Mutating a nanobody against chorismate mutase

The binder covers a mostly helical surface of chorismate mutase from an unclassified Vulcanisaeta, where acidic and basic side chains surround a small hydrophobic patch. The binder is a nanobody, which presents three variable loops, CDR1 to CDR3, on a conserved framework.

Target sequence: MLSELRRSIDNIDEELIRLIGERIRLATEIGRVKRSLGLSIIDRDREGEVITRWVEGLGRFGVDVETAIGIAQSIIRASTRAQLVNRLNIGVTIIGSGRVGRTLAKALSAVLMWFFRGMMRSPCLTIS

Starting nanobody: EVQLVESGGGLVQPGGSLRLSCTASGMISGHNTMGWYRQAPGNQRELAATISNRGKTRYADSVKGRFTISRDKNTVYLQMNSLKPEDTAVYYCHLIEFTEYGDWDAYWGQGTQVTVSS

Predicted complex (target, then binder):
Amino acid sequence: MLSELRRSIDNIDEELIRLIGERIRLATEIGRVKRSLGLSIIDRDREGEVITRWVEGLGRFGVDVETAIGIAQSIIRASTRAQLVNRLNIGVTIIGSGRVGRTLAKALSAVLMWFFRGMMRSPCLTIS
Amino acid sequence: EVQLVESGGGLVQPGGSLRLSCTASGMISGHNTMGWYRQAPGNQRELAATISNRGKTRYADSVKGRFTISRDKNTVYLQMNSLKPEDTAVYYCHLIEFTEYGDWDAYWGQGTQVTVSS
Repeated sequence: MLSELRRSIDNIDEELIRLIGERIRLATEIGRVKRSLGLSIIDRDREGEVITRWVEGLGRFGVDVETAIGIAQSIIRASTRAQLVNRLNIGVTIIGSGRVGRTLAKALSAVLMWFFRGMMRSPCLTIS
Repeated sequence: EVQLVESGGGLVQPGGSLRLSCTASGMISGHNTMGWYRQAPGNQRELAATISNRGKTRYADSVKGRFTISRDKNTVYLQMNSLKPEDTAVYYCHLIEFTEYGDWDAYWGQGTQVTVSS
């Protein structure tokens, strides 16, 4: 029945949400390691490896290459955005943590999220 | 706009060899993977081999040890040895690149027929 299939999809979605959340949490930890090693958060070669893996893996389930790229790219962007926001918050904490510092951190985080959207689209900023 | 120009397909006997080539014409980004997918009649298109701009290779299990992918700038080569009838397919050159629009995107060649038959 349609309702049973939808319930099954809802159950699968709960696992997908949990796994995506865990992946983003791990990406944030990776971002901290990159900072300690002086590495850029954006790594287009690594992105290419992830894209290729997802394209091959989803292809086994009949998913076309273009659709697989879209899925993988969205997950990569979510992870990269989380790393950049975390990096900004850490930087502002170092400068100041009082009431004024927290207000500036919120404003800078909002501006950086706007700039990040542009940066993810710019070839000049994504070449590492 | 990127275009992929393929050559090298044909008819060969089992155990024989063929070499495919594909050149990406136009400007491609410094972050890309080129390679070959294949499609036999009635089947889905599947990976055969890929090579990134940094030289990292990936092969389907069914072709490992028999096929070798290599690359010189924007030209990719697939050396196909010990060919089997199961390798009969249309082979498509493939490029995945990070575009100037900030997205990863894919491009396909027109395909070249490889037929392994006695």

Every structure here is computed, and every binding verdict comes from a prediction about the interface, with nothing measured. Residues are numbered sequentially along each chain, without an antibody numbering scheme. Each candidate carries mutations in the nanobody and is compared with the reference, the best design so far.

1. Problem: H31 in CDR1 packs on target R44 and hydrogen-bonds to target D45. In CDR3, I96 rests on target V55 and I69, while Y101 has no steady contact. Is H31R+I96Y+Y101D predicted to strengthen or weaken binding? Solution: It is predicted to weaken it greatly, and the model cannot place the binder reliably. Arginine may be repelled by target R44, or tyrosine may crowd the hydrophobic patch, but the mutations are not tested separately.

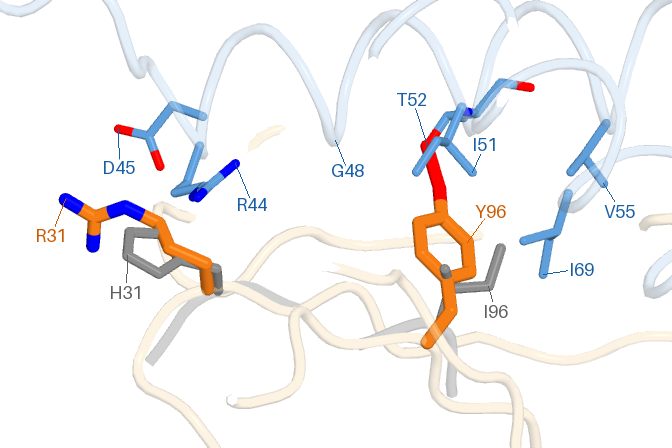
I96Y and H31R near target R44, D45, V55 and I69, with old side chains gray, new ones orange and target residues blue. Dashes in these pictures mark polar contacts in a single prediction; the text follows the consensus of the predictions, so the two can differ.

2. Problem: In CDR3, F98 packs on target R44, E100 has no steady partner, and D103 forms a salt bridge with target R77. Evaluate the effect of F98Y+E100D+D103N on predicted affinity. Solution: There is no discernible effect, so the reference stays. Y98 keeps the packing and adds a hydrogen bond to target R44, D100 remains free, and N103 hydrogen-bonds to target R77. A neutral partner for that arginine appears acceptable.

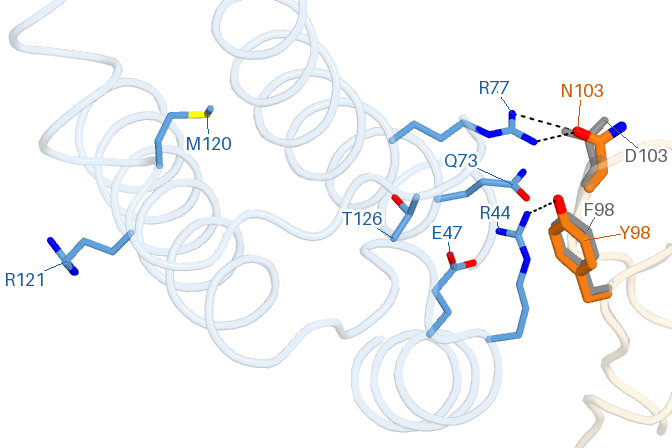
D103N and F98Y beside target R44, Q73 and R77.

3. Problem: T33 in CDR1 and T50 in CDR2 only graze target T52, and D103 pairs with target R77. Does T33Y+T50W+D103E make the modelled binder stickier? Solution: No, it is predicted to be far less sticky, with no dependable pose. The aromatic rings may not fit where the threonines sit, though the longer acid could also contribute.

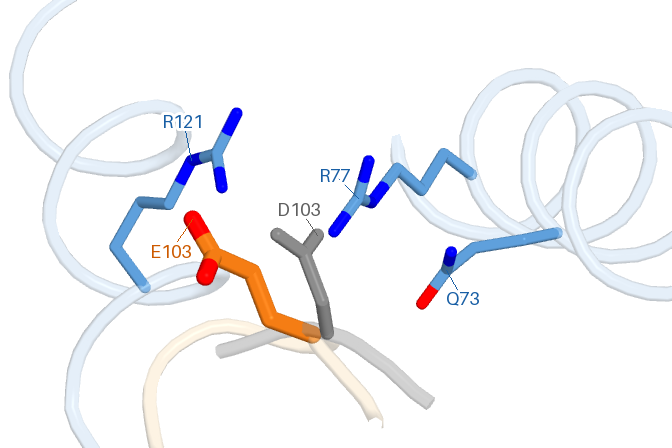
D103E laid onto the reference pose, near target Q73, R77 and R121.

4. Problem: The backbone of G102 in CDR3 hydrogen-bonds to target R77. Nearby W104 packs on target E47, G48, I51 and Q73, hydrogen-bonding to E47 and, through the backbone, to Q73. Summarise the predicted binding consequence of G102W+W104Y. Solution: Predicted binding is sharply reduced, and the pose becomes uncertain. Glycine may allow a loop shape that larger residues cannot adopt, and tyrosine may be a poor substitute for tryptophan's broad ring.

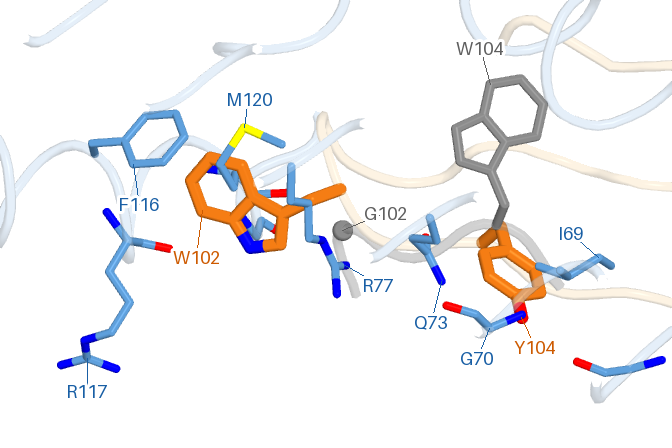
G102W and W104Y laid onto the reference pose, near target I69, Q73 and R77.

5. Problem: T33 lightly brushes target T52, and T99 in CDR3 makes no lasting contact. Is T33R+T99I predicted to strengthen or weaken binding? Solution: It is predicted to weaken it severely, leaving no trustworthy pose. As in candidate 3, position 33 may lack room for a large side chain, although an effect of T99I on the loop is also possible.

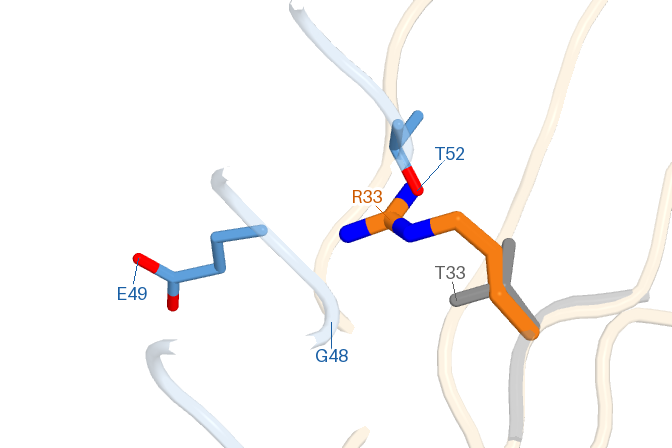
T33R laid onto the reference pose, near target G48, E49 and T52.

6. Problem: R54 in CDR2 packs and forms a salt bridge with target D45, while I96 lies on target V55 and I69. Evaluate the effect of R54K+I96K on predicted affinity. Solution: Predicted affinity decreases, and no reliable pose emerges. R54K preserves the charge, so the likelier cause is the lysine at 96, which would bring a charge against hydrophobic side chains.

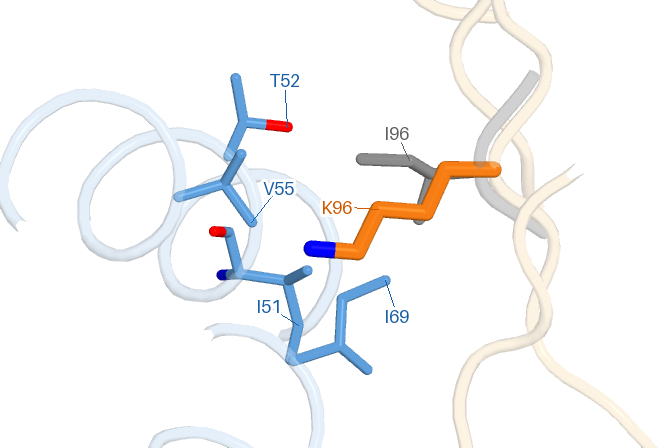
I96K laid onto the reference pose, near target I51, V55 and I69.

7. Problem: N32 in CDR1 and E100 and Y101 in CDR3 all lack steady target contacts. Does N32F+E100D+Y101D make the modelled binder stickier? Solution: Yes, it is predicted to be stickier, and it becomes the reference. The new residues have no steady contacts either, but the pose shifts. Binder T33 and T50 now pack on target T52, and binder S52 hydrogen-bonds to target E49. Binder R54 trades its salt bridge with target D45 for bridges to D43 and E49, binder K56 loses its bridge to E49, and binder H94 leaves target V65. The gain is probably indirect, perhaps through loop shape, and no single mutation can be credited.

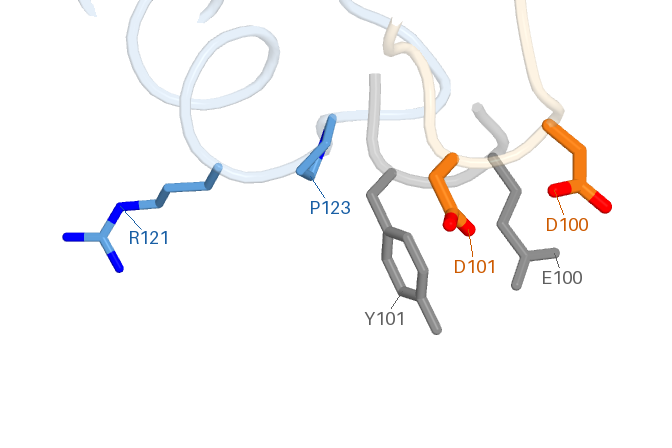
Y101D and E100D with target R121 and P123.

8. Problem: W104 now packs on target R44, E47, G48, I51 and Q73, with its hydrogen bonds intact. Summarise the predicted binding consequence of W104S. Solution: Predicted binding is greatly reduced, and the binder has no well-defined position. This lone mutation points to the tryptophan as an anchor, presumably because serine is too small to cover the same surface.

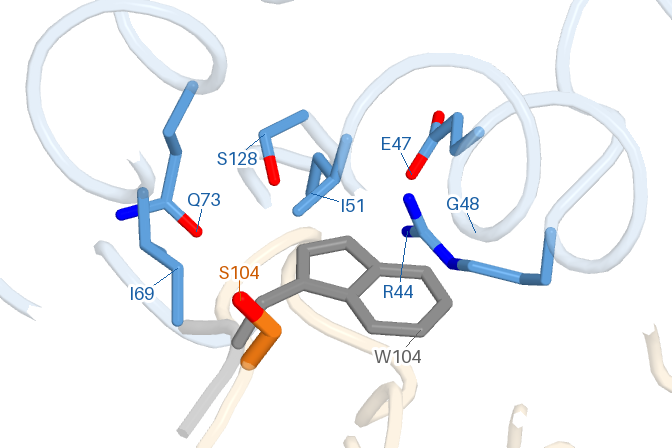
W104S laid onto the reference pose, near target E47, G48, I51 and Q73.

9. Problem: In CDR2, T50 rests on target T52, while S52 packs against and hydrogen-bonds to target E49. Is T50S+S52H predicted to strengthen or weaken binding? Solution: It is predicted to weaken it greatly, with no convincing pose. Serine at 50 gives up a methyl group that may aid packing, and histidine may be too large for the space beside target E49.

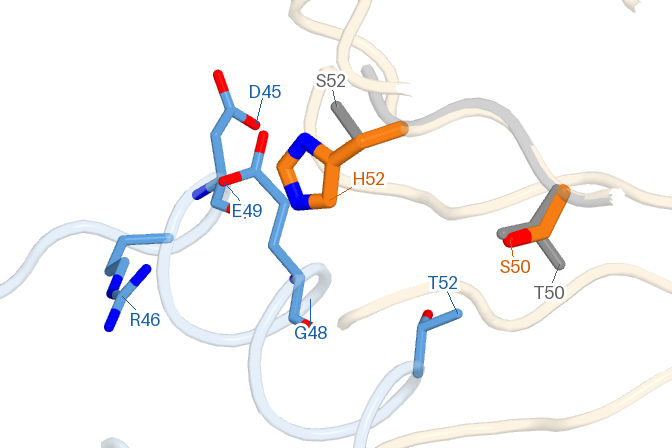
S52H and T50S laid onto the reference pose, near target E49 and T52.

10. Problem: H31 contacts target R44 and D45, and the G102 backbone bonds to target R77. Evaluate the effect of H31Y+G102F on predicted affinity. Solution: Predicted affinity falls steeply, and the model settles on no reliable pose. Both positions have been changed in earlier unfavorable combinations. Losing the histidine's hydrogen bond or the glycine's flexibility could each be responsible.

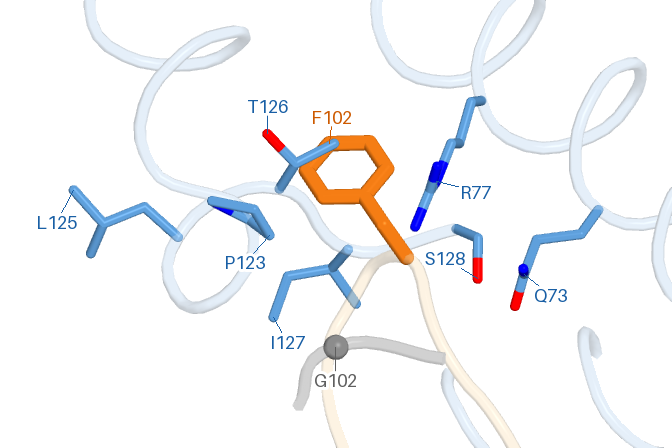
G102F laid onto the reference pose, near target Q73, R77 and P123.

11. Problem: S52 hydrogen-bonds to target E49, and G102 to target R77. R54 forms salt bridges with target D43 and E49 and packs on target D45 and R46. Does S52K+R54G+G102L make the modelled binder stickier? Solution: No, it is predicted to be much less sticky, and its placement is unresolved. Glycine at 54 cannot form salt bridges, and positions 52 and 102 again gain bulk, so several causes are plausible.

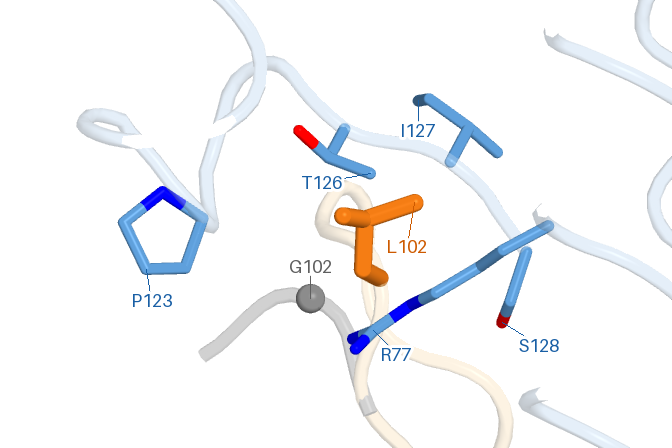
G102L laid onto the reference pose, near target R77, P123 and T126.

12. Problem: T33 packs on target T52, F98 on target R44, and W104 on the surface around target G48 and I51. Summarise the predicted binding consequence of T33H+F98L+W104S. Solution: Predicted binding is heavily reduced, without a credible pose. W104S does this alone in candidate 8, so little can be inferred about the other mutations.

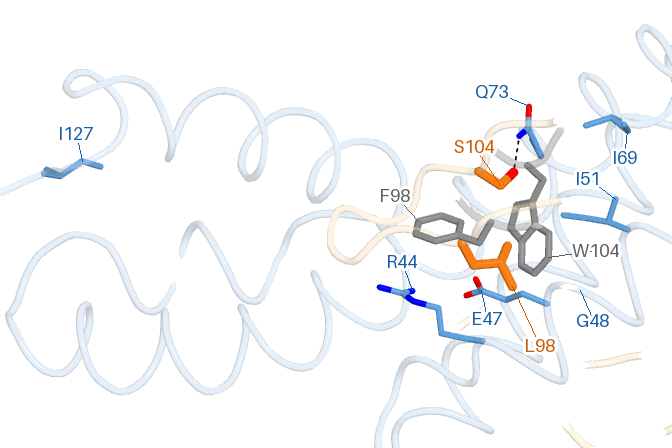
W104S and F98L near target R44, E47, I51 and Q73.

13. Problem: F98 and W104 both lie against target R44, and W104 also hydrogen-bonds to target E47 and Q73. Is F98V+W104L predicted to strengthen or weaken binding? Solution: It is predicted to weaken it, though a pose survives. V98 packs on target R44 and E47, and L104 on target I51, I69 and Q73, without the tryptophan's hydrogen bonds. Binder D100 gains a backbone bond to target R44, but G102 loses its bond to target R77 and I96 leaves target I51. Leucine seems to replace only part of what tryptophan supplies.

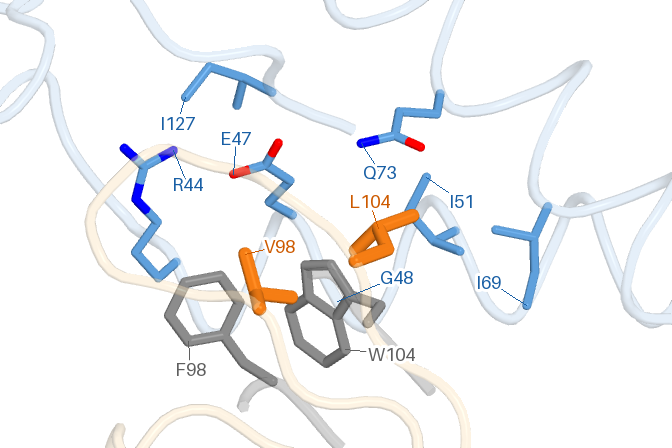
W104L and F98V near target R44, E47, I51, I69 and Q73.

14. Problem: F98 packs on target R44, W104 lies over target G48 and I51, and A106 in CDR3 just reaches target V65 and I69. Evaluate the effect of F98W+W104T+A106I on predicted affinity. Solution: Predicted affinity drops sharply, and no pose can be trusted. A small polar residue at 104 is the likely cause, as with serine, and a tryptophan at 98 does not rescue this combination.

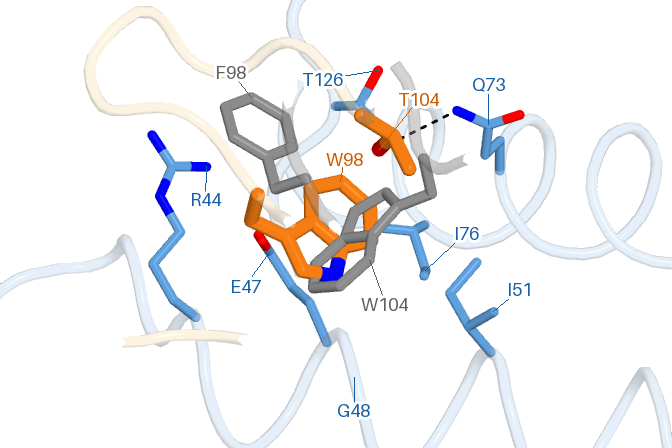
W104T and F98W near target R44, E47, I51 and Q73.

15. Problem: D100, in CDR3, has no steady contact with the target. Does D100L make the modelled binder stickier? Solution: No, it is predicted to be far less sticky, and the pose is no longer dependable. The contacts do not explain this. An acidic or polar residue here may help the loop keep its shape.

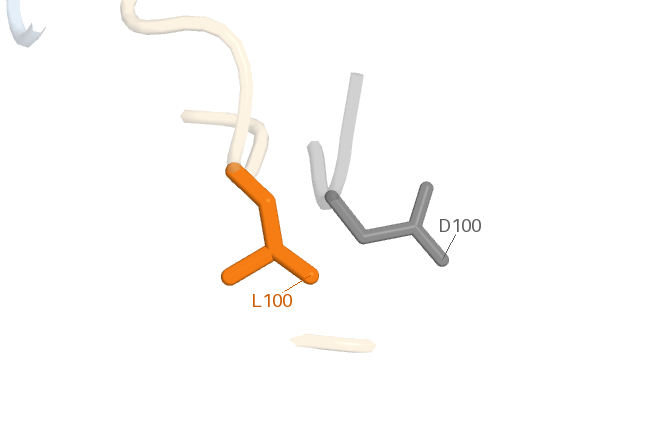
D100L laid onto the reference pose, with no target residue close enough to be drawn.

16. Problem: D103 forms a salt bridge with target R77, and A106 grazes target V65 and I69. Summarise the predicted binding consequence of D103N+A106S. Solution: Predicted binding is enhanced, and this candidate becomes the reference. N103 hydrogen-bonds to target R77, S106 gains a hydrogen bond to target E66, and binder F98 adds packing on target R121, S122 and P123. The new bond to E66 is a plausible cause, since D103N also appears in the neutral candidate 2, but neither mutation is isolated.

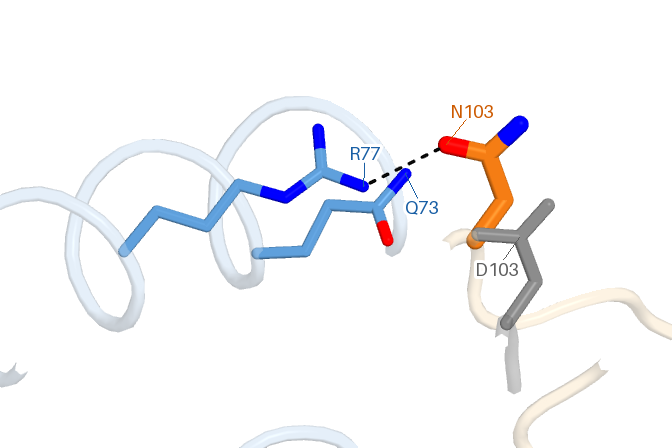
D103N beside target Q73 and R77.

17. Problem: F98 now packs on target R44, R121, S122 and P123. Is F98Y predicted to strengthen or weaken binding? Solution: Neither; predicted binding stays about the same, and the reference keeps F98. Y98 packs on and hydrogen-bonds to target R44 but leaves the other residues, while binder R54 loses its packing on target R46. Either ring appears adequate against the flat end of the arginine.

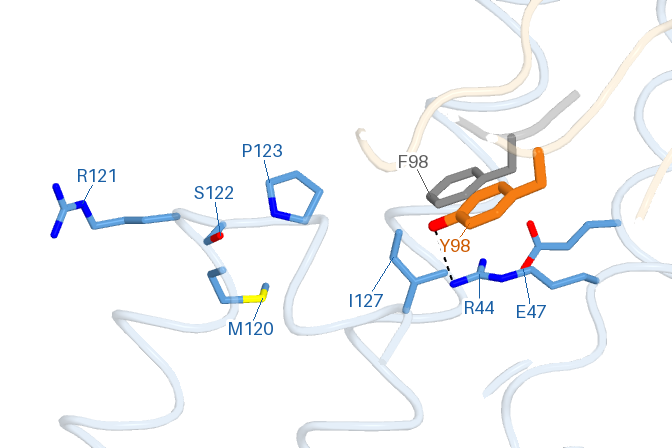
F98Y near target R44, R121, S122 and P123.

18. Problem: S106 hydrogen-bonds to target E66. Evaluate the effect of S106N on predicted affinity. Solution: Predicted affinity increases, and the mutation is kept. N106 retains the bond to target E66 and also packs on target V65 and I69, so its extra length probably lets it serve both polar and hydrophobic neighbors. Binder F98 loses its packing on target R121, S122 and P123, which suggests those contacts are dispensable.

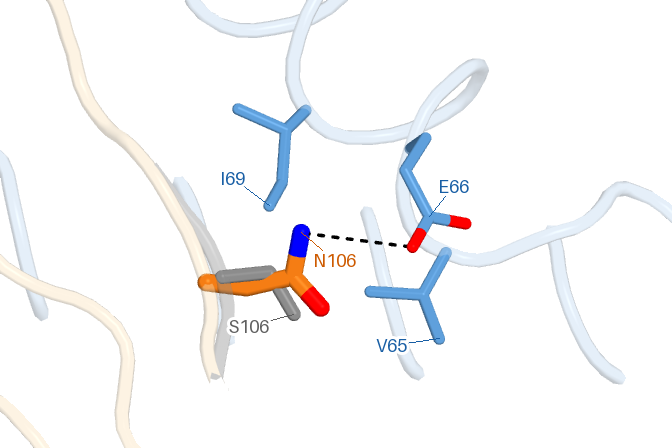
S106N beside target V65, E66 and I69.

Candidate 18 is the best design overall, carrying N32F+E100D+Y101D+D103N+A106N relative to the start. Its predicted binding is far better than the starting nanobody's, although the modelled interface is only moderately confident.

Final nanobody: EVQLVESGGGLVQPGGSLRLSCTASGMISGHFTMGWYRQAPGNQRELAATISNRGKTRYADSVKGRFTISRDKNTVYLQMNSLKPEDTAVYYCHLIEFTDDGNWDNYWGQGTQVTVSS

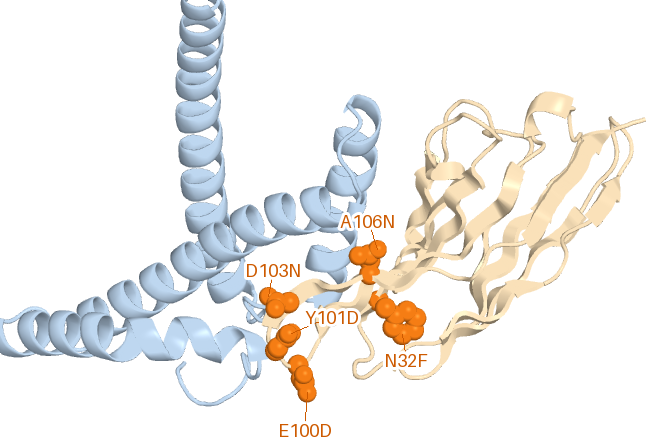
The whole final complex, with the target pale blue, the binder pale orange and side chains that differ from the start as orange spheres.

What does this target want from a binder? The predictions favor tryptophan at binder position 104, covering target G48 and I51 and hydrogen-bonding to target E47. At 106 they favor asparagine, which bonds to target E66 while packing on V65 and I69. Target R44 accepts phenylalanine or tyrosine at 98, and target R77 accepts aspartate or asparagine at 103, alongside the backbone of G102.

On evidence from combined mutations, the predictions also favor keeping I96 on the hydrophobic patch and small residues at binder positions 33, 50 and 52 against target T52 and E49. Binder H31 and R54 supply partners for the acidic target residues D43, D45 and E49. Binder F32, D100 and D101 help as a set, apparently indirectly.

The clearest changes to avoid, according to the predictions, are shrinking W104 and putting leucine at 100. Bulk at 33, 50, 52 or 102, and lysine or tyrosine at 96, appear only in unfavorable combinations, so they are suspect but not individually established.